Interviewer: What surface of the target does this minibinder cover?

Designer: A mostly helical patch on a response regulatory domain-containing protein from Pseudomonas. Leucines, methionines and a tryptophan make it hydrophobic, with aspartates alongside.

Interviewer: The target sequence is: MKPRSLDIQRQILVLEDDPRQRELLTEILTEQGLNVVAVASSDDALAHMDTRGSDTKLVIADVNVPGMLDGLAFAQLAAASWPTVPFIIISGYIDQDLAILPRRAAFLPKPWGVDDLCQLVENLLPRR

The 94-residue binder starts as: QRRADDPKAVFKLRRNGHSIEAERRYVRADDDDDDDGVVYSYDIVLRDKNGDVIERVVIYASADDDEDDVVAAVYAALFRLLIRLLAEMEAQQQ

How do they meet?

Designer: The binder's helix lies across the patch, while its first strand covers Met68 and Leu69 in a target loop. All structures and outcomes here are computed, not measured.

Interviewer: What does the first swap in the binder, Leu13Phe, do?

Designer: Predicted affinity decreases sharply. Either side chain reaches from the strand to target Met68. Elsewhere, binder Phe79 gains target Leu77 and binder Tyr75 loses target Ala80, shifts that hardly explain so large a drop.

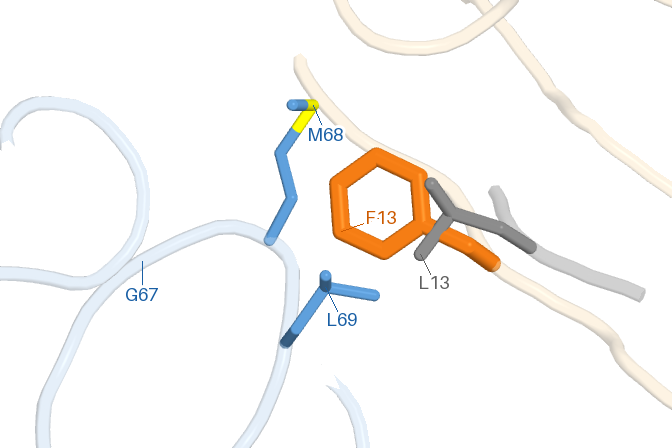
Leu13Phe, with the old side chain gray, the new one orange, and target Gly67, Met68 and Leu69 blue. Each close-up shows one of several predicted models, with close polar atoms joined by dashes; the text goes by what most predictions agree on, which may be fewer bonds.

Interviewer: And Arg15Met+Ala72Phe+Ile83Gln+Leu86Arg?

Designer: It is far inferior to the start by the score, with no reliable binding arrangement. Binder Ile83 and Leu86 originally cover target Leu46, so polar replacements may suit it poorly, though the other swaps could contribute.

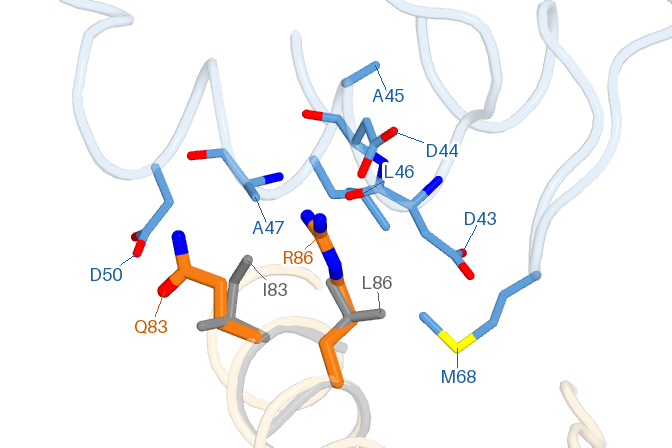
Leu86Arg+Ile83Gln overlaid on the earlier pose, near target Asp43, Leu46, Asp50 and Met68.

Interviewer: What about Leu13Val+Arg25Tyr+Tyr75Ala+Leu85Ala?

Designer: Predicted affinity decreases. Binder Val13 and Ala85 still reach target Met68, and position 25 makes no lasting contact either way. Binder Ala75 touches target Ala80 and Ser81 but lacks the tyrosine's contact with target Leu77, a plausible cost.

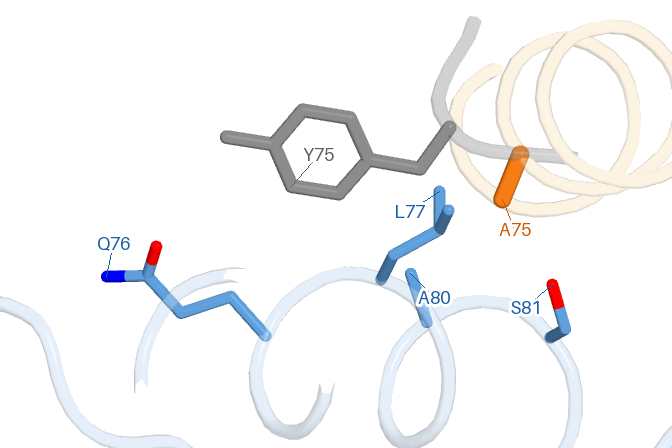
Tyr75Ala beside target Gln76, Leu77, Ala80 and Ser81.

Interviewer: How does Leu78Gly fare?

Designer: By the score it is far inferior. The leucine rests against target Leu77, and with glycine the binder's placement becomes uncertain. Glycine removes that side chain and may also loosen the helix.

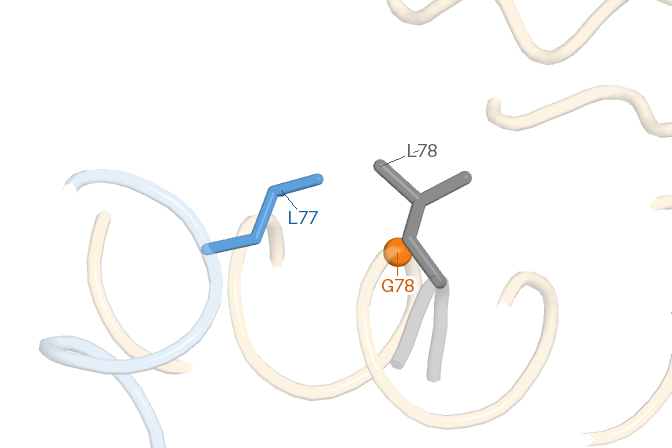
Leu78Gly opposite target Leu77.

Interviewer: What follows from Phe79Ile+Leu82Trp?

Designer: A large decrease in predicted affinity, and no dependable pose. Binder Phe79 normally spans target Leu46, Met49, Asp50 and Trp82, while binder Leu82 fits among target Leu46, Met68 and Leu69. Isoleucine may underfill the first site, or tryptophan crowd the second.

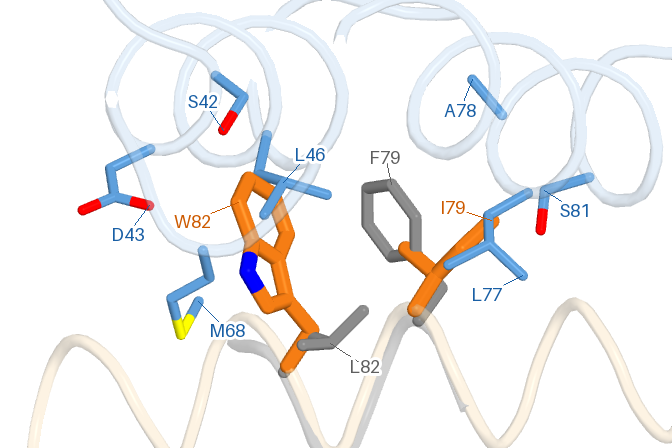
Phe79Ile+Leu82Trp superimposed on the earlier pose, with target Leu46, Met68 and Leu77.

Interviewer: And Leu13Ile+Phe79Leu+Leu82Phe+Leu85Gln?

Designer: This step is far inferior by the score, and its docking is unresolved. It again removes the ring at binder position 79 and enlarges 82, while making Leu85, a partner of target Met68, polar. The effects cannot be separated.

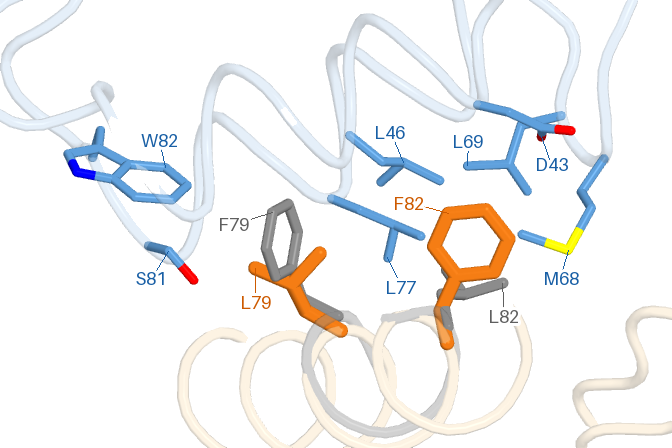
Phe79Leu+Leu82Phe laid over the earlier pose, near target Leu46, Met68, Leu69 and Trp82.

Interviewer: What happens with Tyr75Leu+Ile83Trp?

Designer: Predicted affinity decreases steeply, leaving no trustworthy interface. Leucine may not replace the tyrosine's broad face over target Leu77 and Ala80, and tryptophan may be too bulky beside target Leu46 and Asp50.

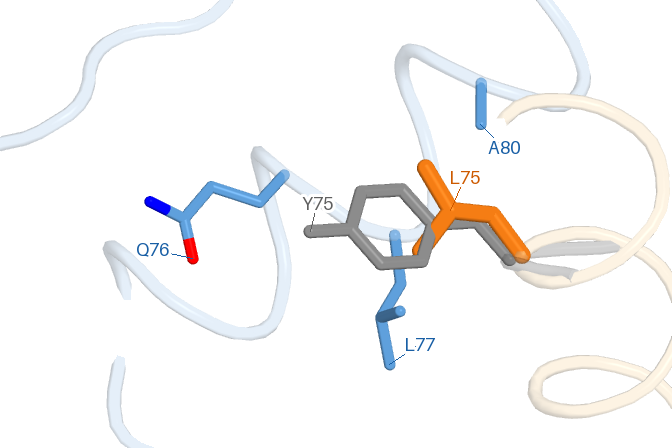
Tyr75Leu placed on the earlier pose, beside target Gln76, Leu77 and Ala80.

Interviewer: And Ile83Asn alone?

Designer: It is far inferior by the score, and the binder cannot be placed reliably. Isoleucine lies against target Leu46 and Asp50. Asparagine is similar in size, so its polarity or weaker helix preference is the likelier problem.

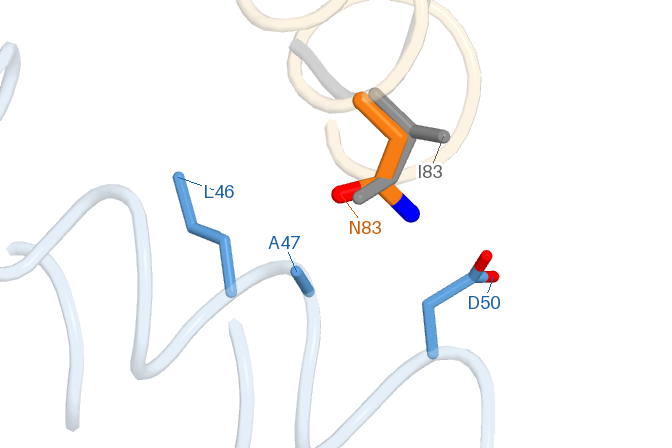
Ile83Asn overlaid on the earlier pose, with target Leu46, Ala47 and Asp50.

Interviewer: What does Ala76Leu do?

Designer: Predicted affinity decreases. Leucine presses on target Ser81, which alanine only grazes, and binder Phe79 gains target Leu77. However, binder Asp68 loses its salt bridge to target Arg103, binder Tyr75 loses target Ala80, and Phe79 loses target Met49. The helix may shift to accommodate it.

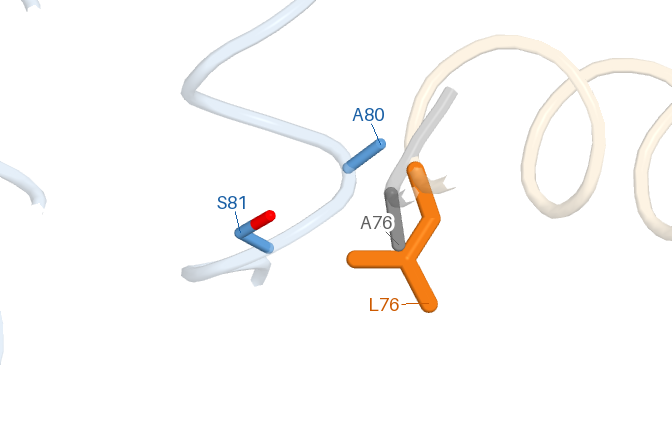
Ala76Leu next to target Ala80 and Ser81.

Interviewer: How about Leu86Asn?

Designer: Predicted affinity decreases greatly, and no clear pose emerges. The leucine touches target Asp43, Leu46 and Met68, and a polar amide probably covers the latter two poorly.

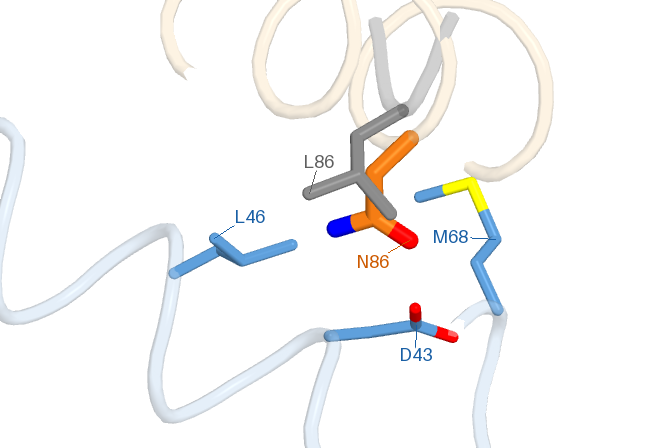
Leu86Asn among target Asp43, Leu46 and Met68.

Interviewer: And Phe11His+Asp68Glu+Tyr75Ile+Phe79Gly?

Designer: The combination is far inferior by the score, with uncertain placement. It replaces three binder rings that cover hydrophobic surface, including Phe11 over target Leu69. Lost packing is a likely cause, but no swap is isolated.

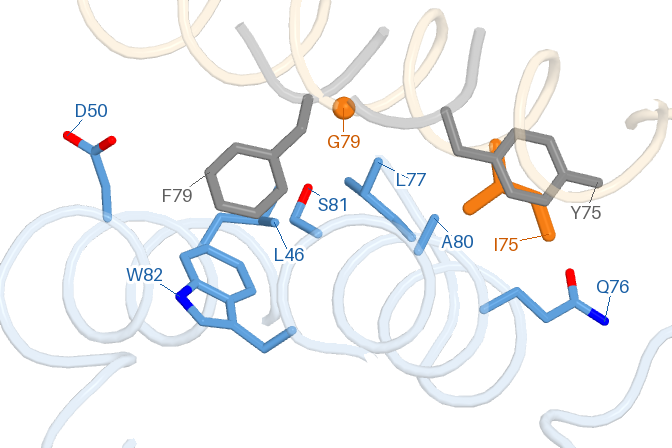
Phe79Gly+Tyr75Ile facing target Leu46, Asp50, Leu77 and Trp82.

Interviewer: What comes of Tyr75His+Ala76Tyr+Phe79Arg+Leu86Lys?

Designer: Predicted affinity decreases heavily, without a settled complex. Charges replace binder Phe79 and Leu86, which both touch target Leu46. Despite the nearby aspartates, burying those charges may be costly.

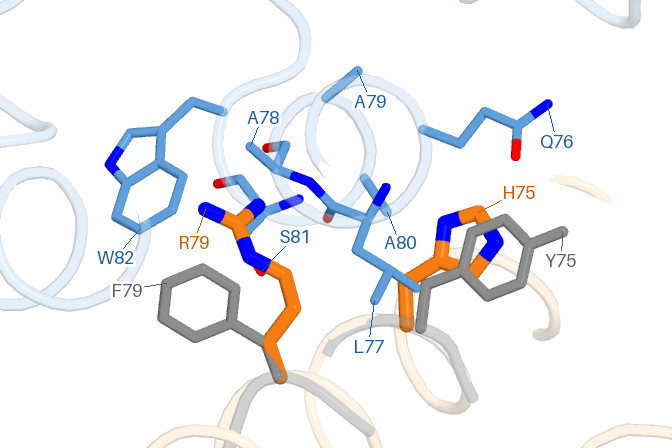
Phe79Arg+Tyr75His superimposed on the earlier pose, near target Leu77, Ala80 and Trp82.

Interviewer: And Tyr75Arg+Ile83Leu?

Designer: That is far inferior by the score, so the start remains the best design so far. The new contacts are uncertain. Arginine may cover target Leu77 less well than tyrosine, or leucine's different branching may fit poorly beside target Leu46.

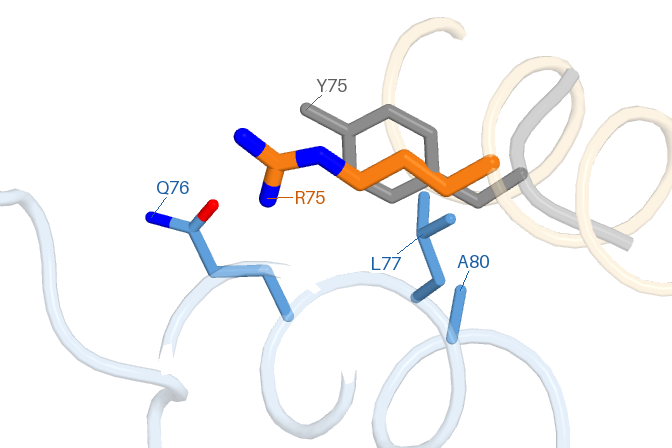
Tyr75Arg beside target Gln76, Leu77 and Ala80.

Interviewer: What about Met89Leu+Glu90Arg?

Designer: Predicted affinity increases, and both swaps carry forward. Neither original residue holds a steady contact. Now Leu89 brushes target Met68, and Arg90 forms a salt bridge with target Asp44. Binder Phe79 gains target Leu77, although the bridge to target Arg103 and binder Leu82's contact with target Leu46 disappear. Reversing the charge near an acidic edge plausibly helps, but the leucine may contribute too.

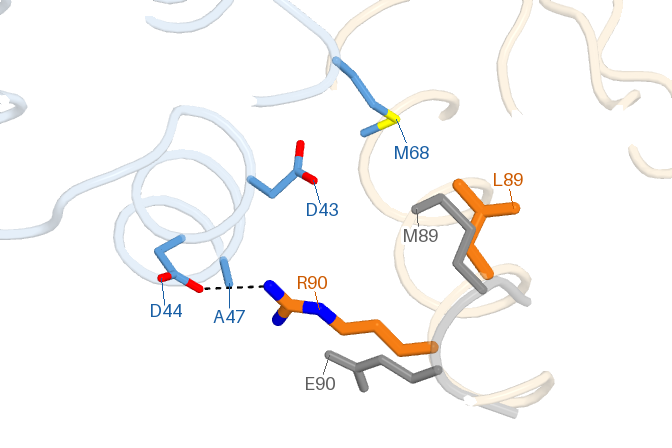
Met89Leu+Glu90Arg with target Asp43, Asp44, Ala47 and Met68.

Interviewer: On that design, what does Ile83Val do?

Designer: It is superior by the score and is kept. Valine, one carbon smaller, stays against target Asp50 but releases target Leu46, which binder Leu82 regains. A compact nonpolar side chain may let the helix seat better, without asparagine's polarity.

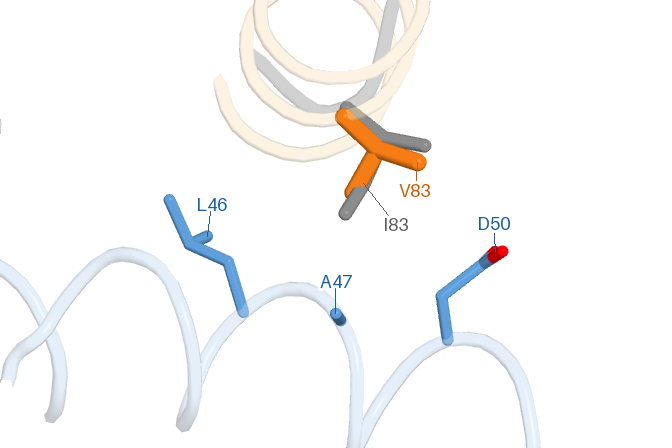
Ile83Val near target Leu46, Ala47 and Asp50.

Interviewer: And Asp52Arg+Asp68Glu+Ala76Arg+Leu82Ser?

Designer: Predicted affinity increases, making this the best design so far. Binder positions 52 and 68 have no stable target contact before or after. Arg76 reaches target Ala80 and Ser81, where alanine by this stage meets only Ala80. Ser82 keeps target Leu46 but gives up target Met68 and Leu69.

Meanwhile, binder Phe11, Leu13 and Phe79 gain target Leu77, Leu69 and Met49, respectively. A smaller residue at 82 may let its neighbours settle closer, though no single swap can take the credit.

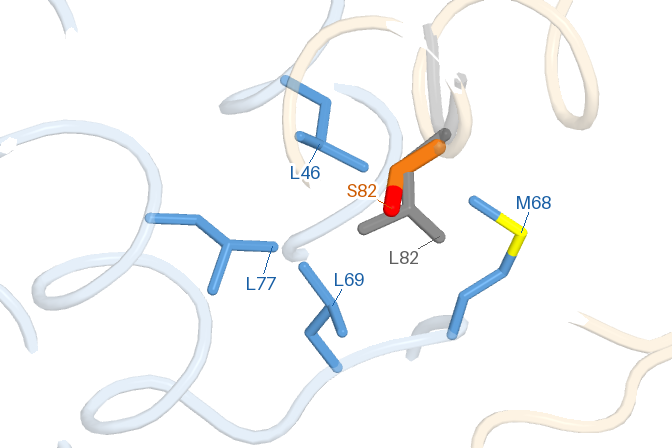
Leu82Ser among target Leu46, Met68, Leu69 and Leu77.

Interviewer: How does Tyr75Lys+Arg76Tyr compare?

Designer: It is far inferior by the score, with no convincing pose, and is dropped. Binder Tyr75 covers target Gln76, Leu77 and Ala80, which a slender, charged lysine may do poorly. A rigid ring at 76 may also fit target Ala80 and Ser81 less easily than flexible arginine.

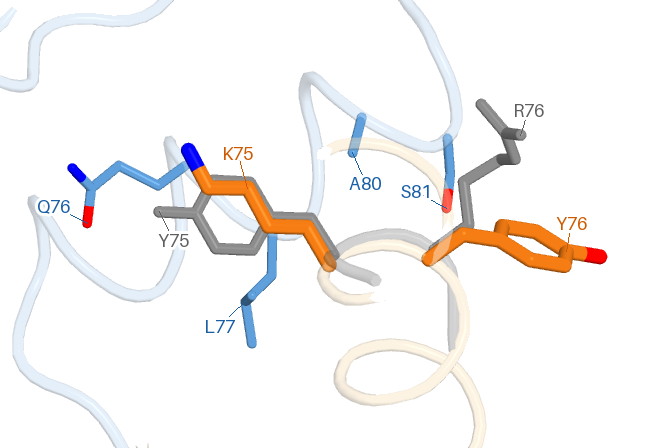
Tyr75Lys+Arg76Tyr facing target Gln76, Leu77, Ala80 and Ser81.

Interviewer: Which design is best overall?

Designer: The one carrying Asp52Arg+Asp68Glu+Ala76Arg+Leu82Ser+Ile83Val+Met89Leu+Glu90Arg. It is far superior to the start by the score, and its interface is confidently predicted.

Its sequence is: QRRADDPKAVFKLRRNGHSIEAERRYVRADDDDDDDGVVYSYDIVLRDKNGRVIERVVIYASADDDEEDVVAAVYRALFRLSVRLLAELRAQQQ

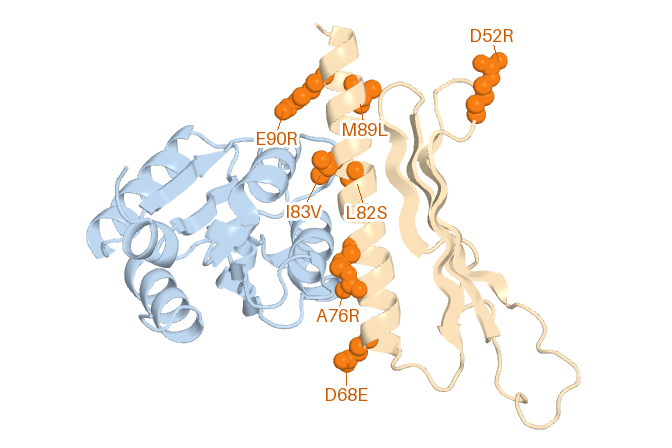
The final complex, with the target pale blue, the binder pale orange, and side chains that differ from the start as orange spheres.

Interviewer: So what does this target want from a binder?

Designer: The predictions favor a hydrophobic centre on the binder's helix: aromatic Tyr75 and aliphatic Leu78 over target Leu77, and Phe79 reaching across target Leu46, Met49, Leu77 and Trp82. Nonpolar binder Phe11, Leu13 and Leu85 cover the target loop at Met68 and Leu69. At the acidic edge, binder Arg15 and Arg90 pair with target Asp43 and Asp44.

Elsewhere on the binder, they favor compact valine at 83 and leucine at 86. Serine at 82 and arginine at 76 are supported only as part of a group. They disfavor phenylalanine at 13, leucine at 76, glycine at 78 and asparagine at 83 or 86. Replacing the rings at 75 and 79, or enlarging 82, also looks unfavorable, though that evidence comes entirely from combined swaps.